# Minibinder variants against a HigA family antidote protein

The target was an addiction module antidote protein of the HigA family, from Alphaproteobacteria.

Target sequence: MARSTAAVGPRDWLPNPTPADILLEDFLKPIGMSQTALAKAIGLPPRRINEIVRGKRAVSADIDLRLGRYWRLSDGFWLGLQNSYDLME

Starting binder: SKIEYRLRQIEKRLKIYTRIAEEVIDNIVKGKGDSEVALKILEGITKTAGRILKEISEKIIEELNQ

Nothing was measured: all structures and outcomes here are computed predictions.

## Positions along the binder's helices

In a word, the predicted effect of V37W was neutral. The starting design had no reliably modelled placement on the target. The new Trp37, on binder helix 2, lay against the target's Ile31, Tyr70 and Trp71. These are plausible partners for an aromatic ring, but the contacts brought no advantage, and the change was not kept.

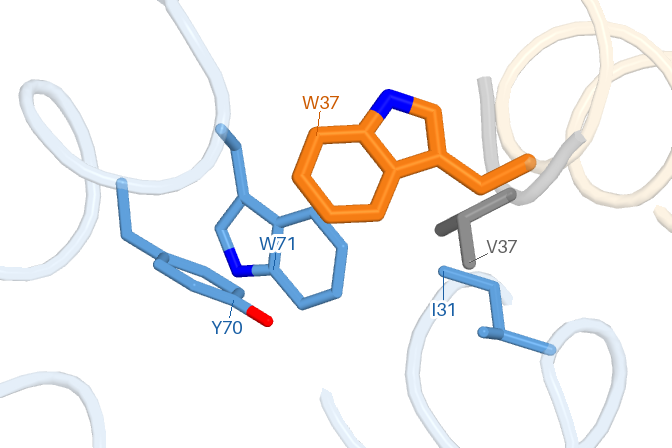
V37W with the target's Ile31, Tyr70 and Trp71, showing the old side chain in gray, the new one in orange and target residues in blue. Only one of the repeated predictions is pictured each time, with dashes for its possible hydrogen bonds; the discussion ignores those that don't recur across predictions.

R13P appeared to have no effect on predicted binding. The binder's placement was uncertain with either residue, so there were no contacts to compare. Proline generally disrupts helices, but any cost to helix 1 may have been hidden in a design that already docked poorly. Arg13 stayed.

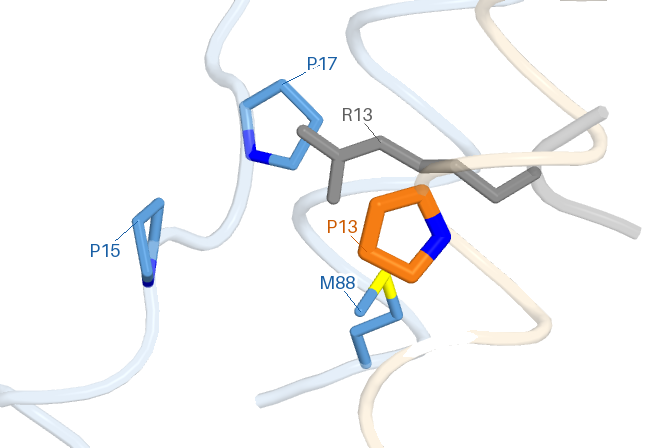
R13P with the target's Pro15, Pro17 and Met88.

V24L versus the starting design: far stronger predicted binding. Leu24, on binder helix 1, rested against the target's Leu73, where no dependable contact could be assigned before. Leucine reaches farther than valine and suits a helix better, and either property may have helped seat the binder. This variant became the best design so far.

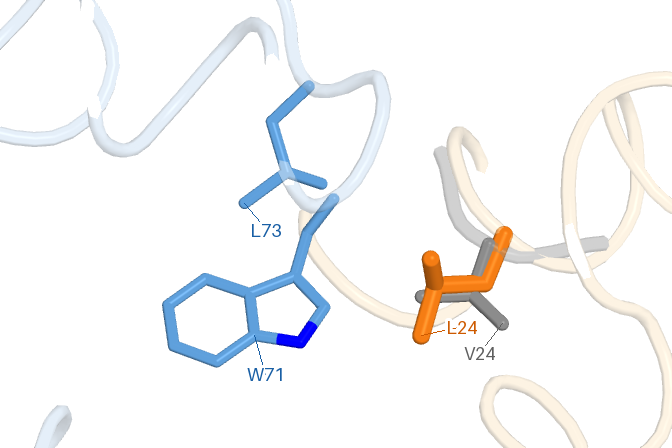
V24L with the target's Trp71 and Leu73.

## Around the target's Pro17 and Asp26

With K12Y+I45A+T48R, the binder was predicted to bind much as before. On helix 1, Tyr12 kept lysine's contacts with the target's Pro17 and Met88, adding Ser84 and a hydrogen bond to the Tyr85 backbone. On helix 2, Ala45 still met the target's Asp26. Threonine at 48 had only grazed that residue, whereas Arg48 formed salt bridges to the target's Asp21 and Asp26. Binder Arg13 lost its own bridge to Asp26, perhaps offsetting the additions. Nothing was carried forward.

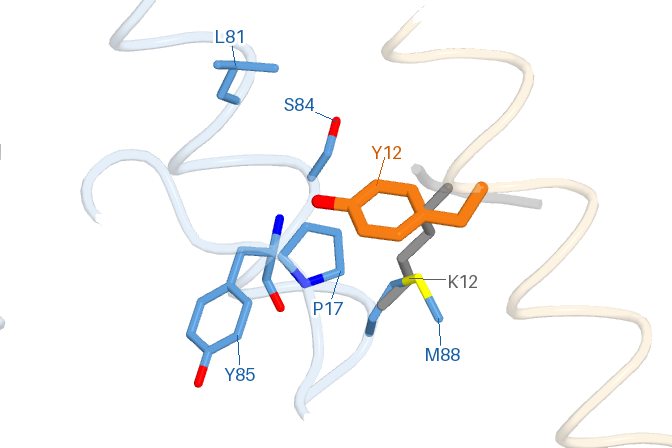
K12Y with the target's Pro17, Leu81, Ser84, Tyr85 and Met88.

Evaluated K12Y+G44A+T48R. Predicted verdict: a loss. Binder Tyr12 gained the target's Ser84 and Tyr85 but left Met88. Ala44 reached the target's Pro30, where glycine had made no lasting contact, and Arg48 again bridged to the target's Asp21 and Asp26. Binder Tyr5 lost its hydrogen bond to the target's Asn16. The variant was dropped, with no single change identifiable as the cause.

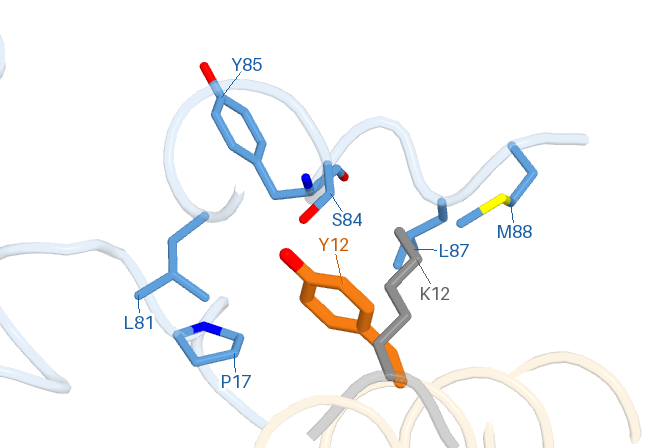
K12Y with the target's Pro17, Ser84, Tyr85, Leu87 and Met88.

K12Y alone made predicted binding little different. The ring retained the target's Pro17 and Met88, added Ser84 and hydrogen-bonded to the Tyr85 backbone. Meanwhile, binder Tyr5 and Arg13 lost hydrogen bonds, and binder Ile16 came off the target's Pro17. Tyrosine seemed to trade one set of contacts for another, and Lys12 stayed.

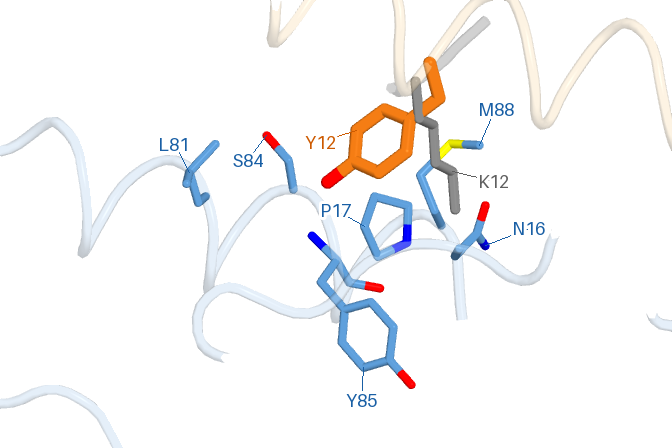
K12Y with the target's Asn16, Pro17, Ser84, Tyr85 and Met88.

Summed up briefly, the prediction for I45V was far worse. Valine touched the target's Asp26 just as isoleucine had, so the local contact did not explain the drop. Elsewhere, binder Arg13 lost its salt bridge to the target's Asp26 while binder Thr48 gained a hydrogen bond there, and binder Lys12 left the target's Pro17. Even this small trim on helix 2 altered contacts along helix 1. It was not kept.

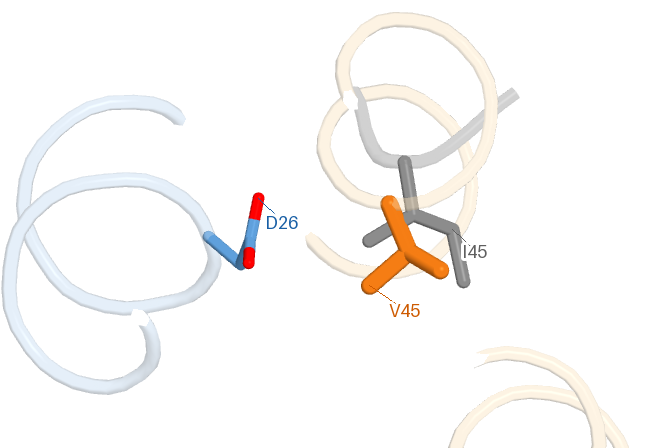
I45V with the target's Asp26.

K12Y+N27V+I45A appeared to leave modelled binding about the same. Binder Tyr12 added the target's Asn16 and Ser84 to lysine's contacts. On helix 1, Val27 replaced asparagine's hydrogen bond to the backbone of the target's Arg72 with nonpolar contact, and Ala45 only brushed the target's Asp26. Other contacts came and went, with binder Arg13 again losing its salt bridge. The best design so far was unchanged.

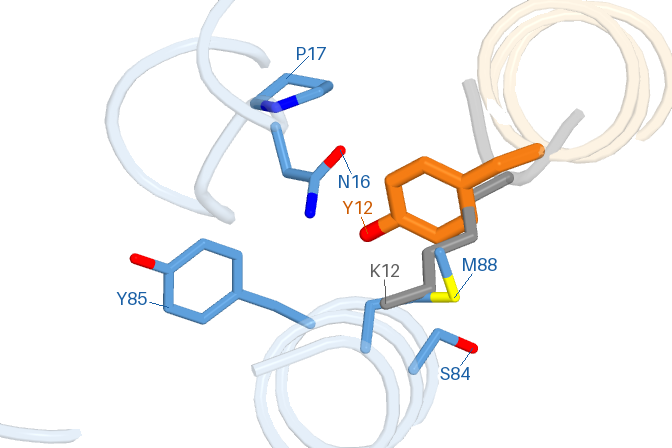
K12Y with the target's Asn16, Pro17, Ser84, Tyr85 and Met88.

R13V+R19Y+R51N versus the best design so far: weaker in the prediction. Binder Arg13 had touched the target's Pro17, hydrogen-bonded to the Pro15 backbone and paired with Asp26, whereas valine merely skimmed the two prolines. Binder Tyr19 kept arginine's contact with the target's Phe77, bonded to its backbone and reached Leu81. Position 51 stayed out of steady contact, and the binder shifted. Losing Arg13's polar contacts without a replacement may have mattered, though that change was not isolated. The set was dropped.

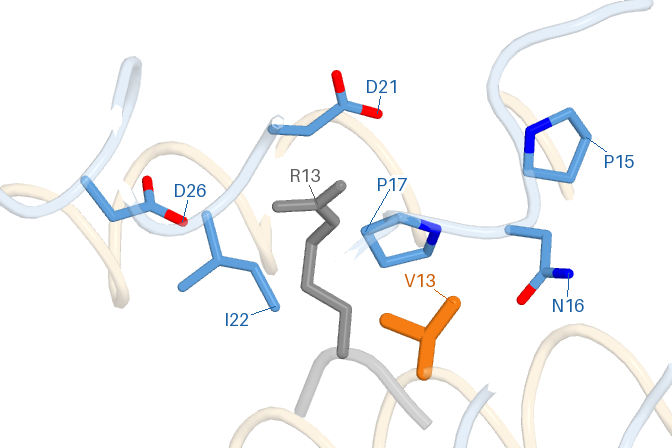
R13V with the target's Pro15, Pro17, Asp21, Ile22 and Asp26.

With R51K, the binder was expected to bind about as readily as before. Neither arginine nor lysine at this helix 2 position held a persistent target contact, and the positive charge was preserved, which probably accounted for the indifference. Arg51 stayed.

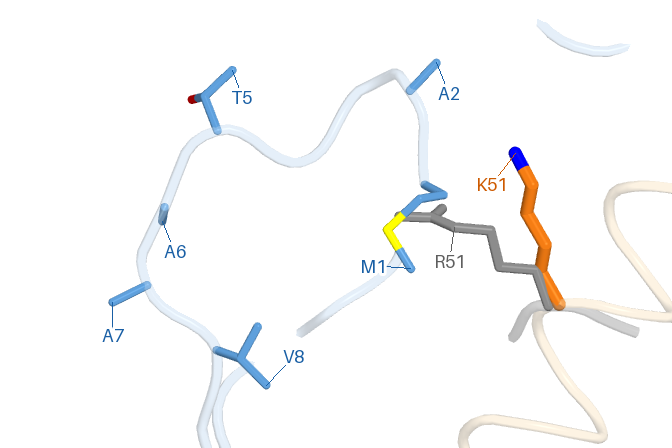
R51K with the target's Met1, Ala2, Thr5, Ala6, Ala7 and Val8.

Evaluated K12Y+R13V+T48R. Predicted verdict: a large gain. The binder shifted, and Tyr12 spread beyond the target's Pro17 and Met88 to Asn16, Ser84 and Tyr85, also hydrogen-bonding to the Pro17 backbone. Val13 gave up arginine's polar contacts but stayed on the target's Pro17. Arg48 lay along the target's Glu25 and Asp26 and took over the salt bridge to Asp26.

K12Y and T48R had not helped in variants that retained Arg13, and R13V had appeared in a losing variant without them. One reading is that the two binder arginines competed for the same aspartate, and that bridging from helix 2 alone let helix 1 settle differently. All three changes were carried forward.

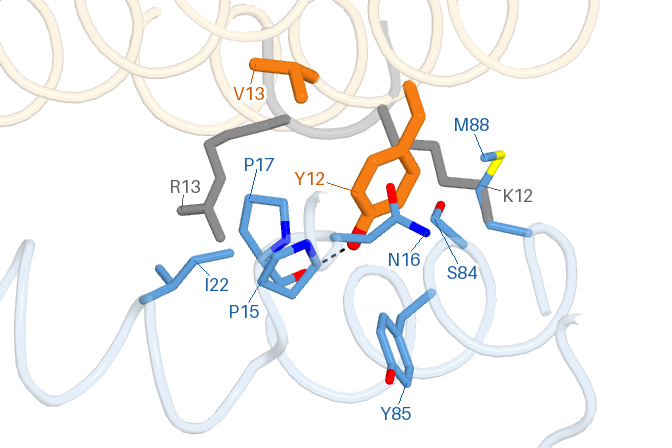
K12Y+R13V with the target's Pro15, Asn16, Pro17, Ile22, Ser84, Tyr85 and Met88.

I45A made no real difference to computed binding. Alanine met the target's Asp26 as isoleucine had, although binder Arg48 lost some close contact with that residue. A large side chain therefore seemed unnecessary at position 45 in this design, and lost bulk alone looked an unlikely explanation for the earlier valine result. Ile45 stayed in the best design so far.

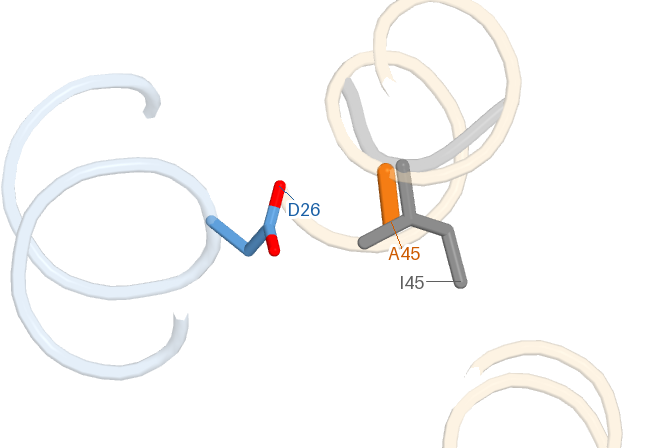
I45A with the target's Asp26.

## Around the target's Arg72 and Pro30

In short, R8M+N27Y+I45N was predicted to be far worse. Binder Met8 and Asn45 preserved contacts with the target's Met88 and Asp26, respectively. Tyr27 still leaned on the target's Arg72 but lacked asparagine's hydrogen bonds to the Trp71 and Arg72 backbone. The bulky ring may have fitted poorly, or polar Asn45, a weak helix former, may have unsettled helix 2. The contacts could not separate these possibilities, and the variant was dropped.

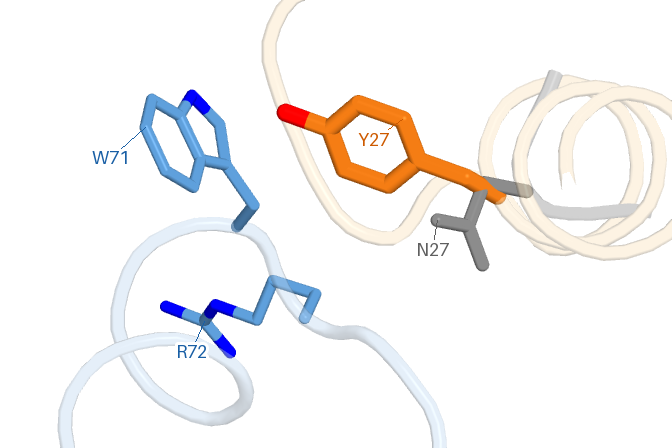
N27Y with the target's Trp71 and Arg72.

N27V+G44A+I45A appeared to improve predicted binding. Val27 also gave up those backbone hydrogen bonds while staying against the target's Arg72, so the bonds were apparently dispensable. Ala44 added a contact with the target's Pro30, Ala45 remained on its Asp26, and binder Ile41 reached its Trp71. Binder Ile20 lost touch with the target's Phe27.

The two alanines may have steadied helix 2 and let it fit more closely. However, I45A alone had been neutral, and the other two changes had brought no gain in earlier combinations, so the credit belonged to the set in this background. It became the best design so far.

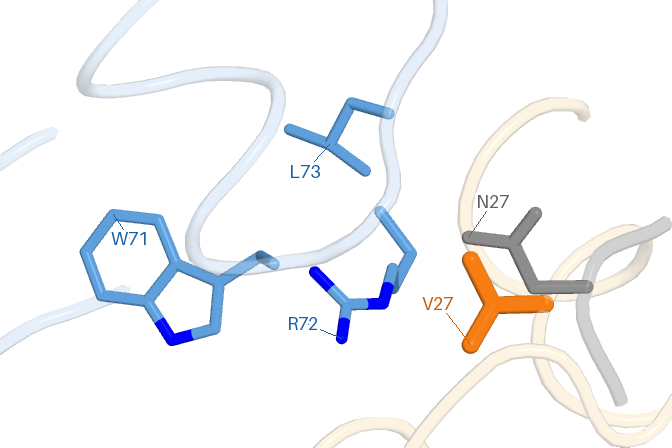
N27V with the target's Trp71, Arg72 and Leu73.

## Near the target's Ser84, Phe77 and Leu14

With K15E+E22S+E43K, the binder was modelled as binding much as before. Glu15 hydrogen-bonded to the target's Ser84, which lysine had scarcely reached. Binder positions 22 and 43 had no consistent target contact before or after. Binder Arg19 left the target's Phe77 for hydrogen bonds to Ser84 and the Gly80 backbone. Such bonds compete with water and may have added little. The changes were not kept.

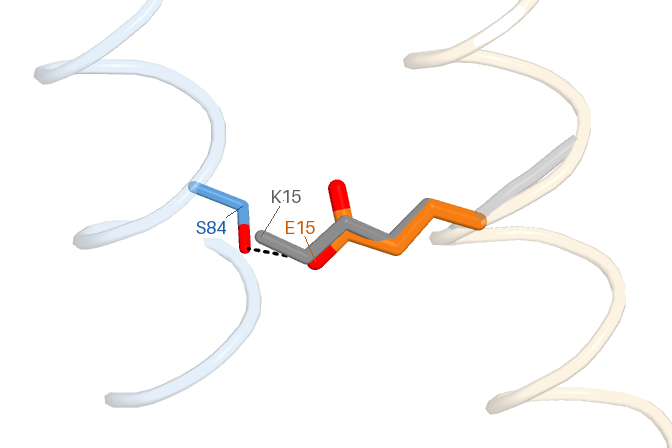
K15E with the target's Ser84.

Evaluated I20M. Predicted verdict: neutral. On helix 1, methionine kept isoleucine's contacts with the target's Ile22 and Phe77 and extended to Phe27. This hydrophobic patch seemed to accept either side chain, with methionine's extra reach perhaps offset by the cost of ordering a more flexible chain. Ile20 stayed.

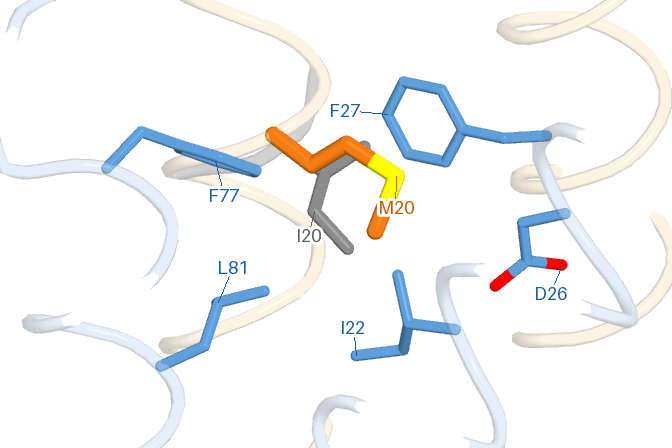
I20M with the target's Ile22, Asp26, Phe27, Phe77 and Leu81.

R6Y made predicted binding about no different. Near the start of helix 1, arginine had only glanced off the target's Asp12 and Leu14, while tyrosine settled against Leu14. Neighbouring binder Tyr5 swapped the target's Asn16 and Met88 for Trp13 and the Leu14 backbone, and binder Ile16 lost the target's Pro17. This looked like an even exchange, and the change was not kept.

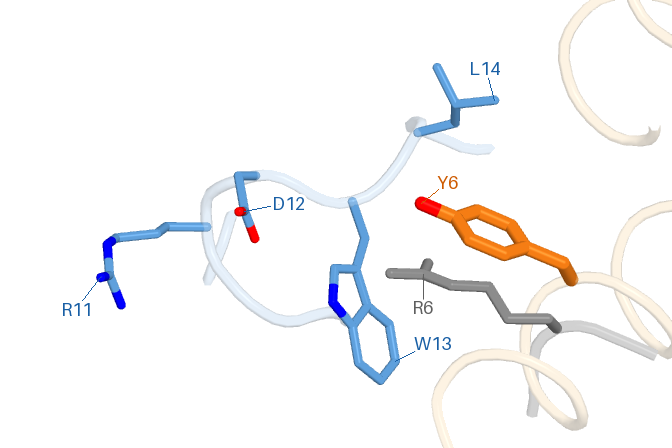
R6Y with the target's Arg11, Asp12, Trp13 and Leu14.

## The whole interface

The best design overall carried K12Y+R13V+V24L+N27V+G44A+I45A+T48R. It had a confidently modelled interface and was predicted to bind far better than the start.

Final binder: SKIEYRLRQIEYVLKIYTRIAEELIDVIVKGKGDSEVALKILEAATKRAGRILKEISEKIIEELNQ

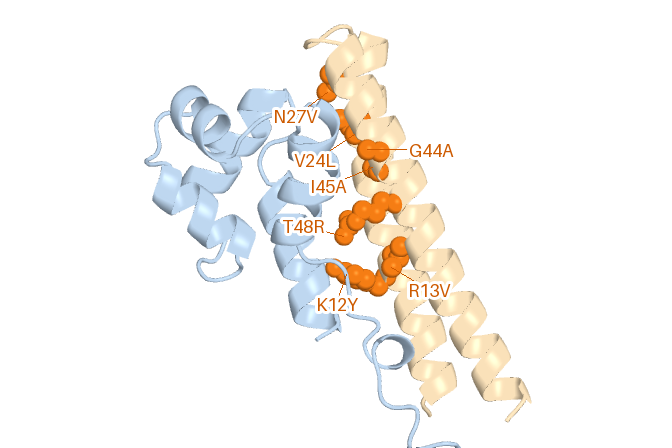
The final complex, with the target in pale blue, the binder in pale orange and side chains that differ from the start as orange spheres.

The predictions favored a largely nonpolar face on binder helix 1. Leucine at 24, which met the target's Leu73 when introduced, was the only change to bring a large gain alone. Binder Tyr12, Val13 and Ile16 gathered around the target's Pro17, isoleucine or methionine at 20 covered its Ile22 and Phe77, and a compact Val27 sat against its Arg72. Polar residues left unchanged throughout flanked this face: binder Tyr5 and Gln9 bonded to the target's Asn16, Tyr17 to its Asp26, and Glu23 to its Ser74.

On helix 2, the favored design placed hydrophobic Val37 and Ile41 against the target's Ile31, small alanines at 44 and 45 against its Pro30 and Asp26, and a positive Arg48 beside that aspartate. Farther along, binder Ile56 met the target's Leu14, and Lys59 paired with its Asp12.

Tyr12 and Arg48 were favored only together with valine in place of Arg13. The predictions argued against valine at binder position 45 and, less specifically, against the combinations R8M+N27Y+I45N and R13V+R19Y+R51N. Extra contacts from binder positions 6, 15 and 20 brought no predicted benefit.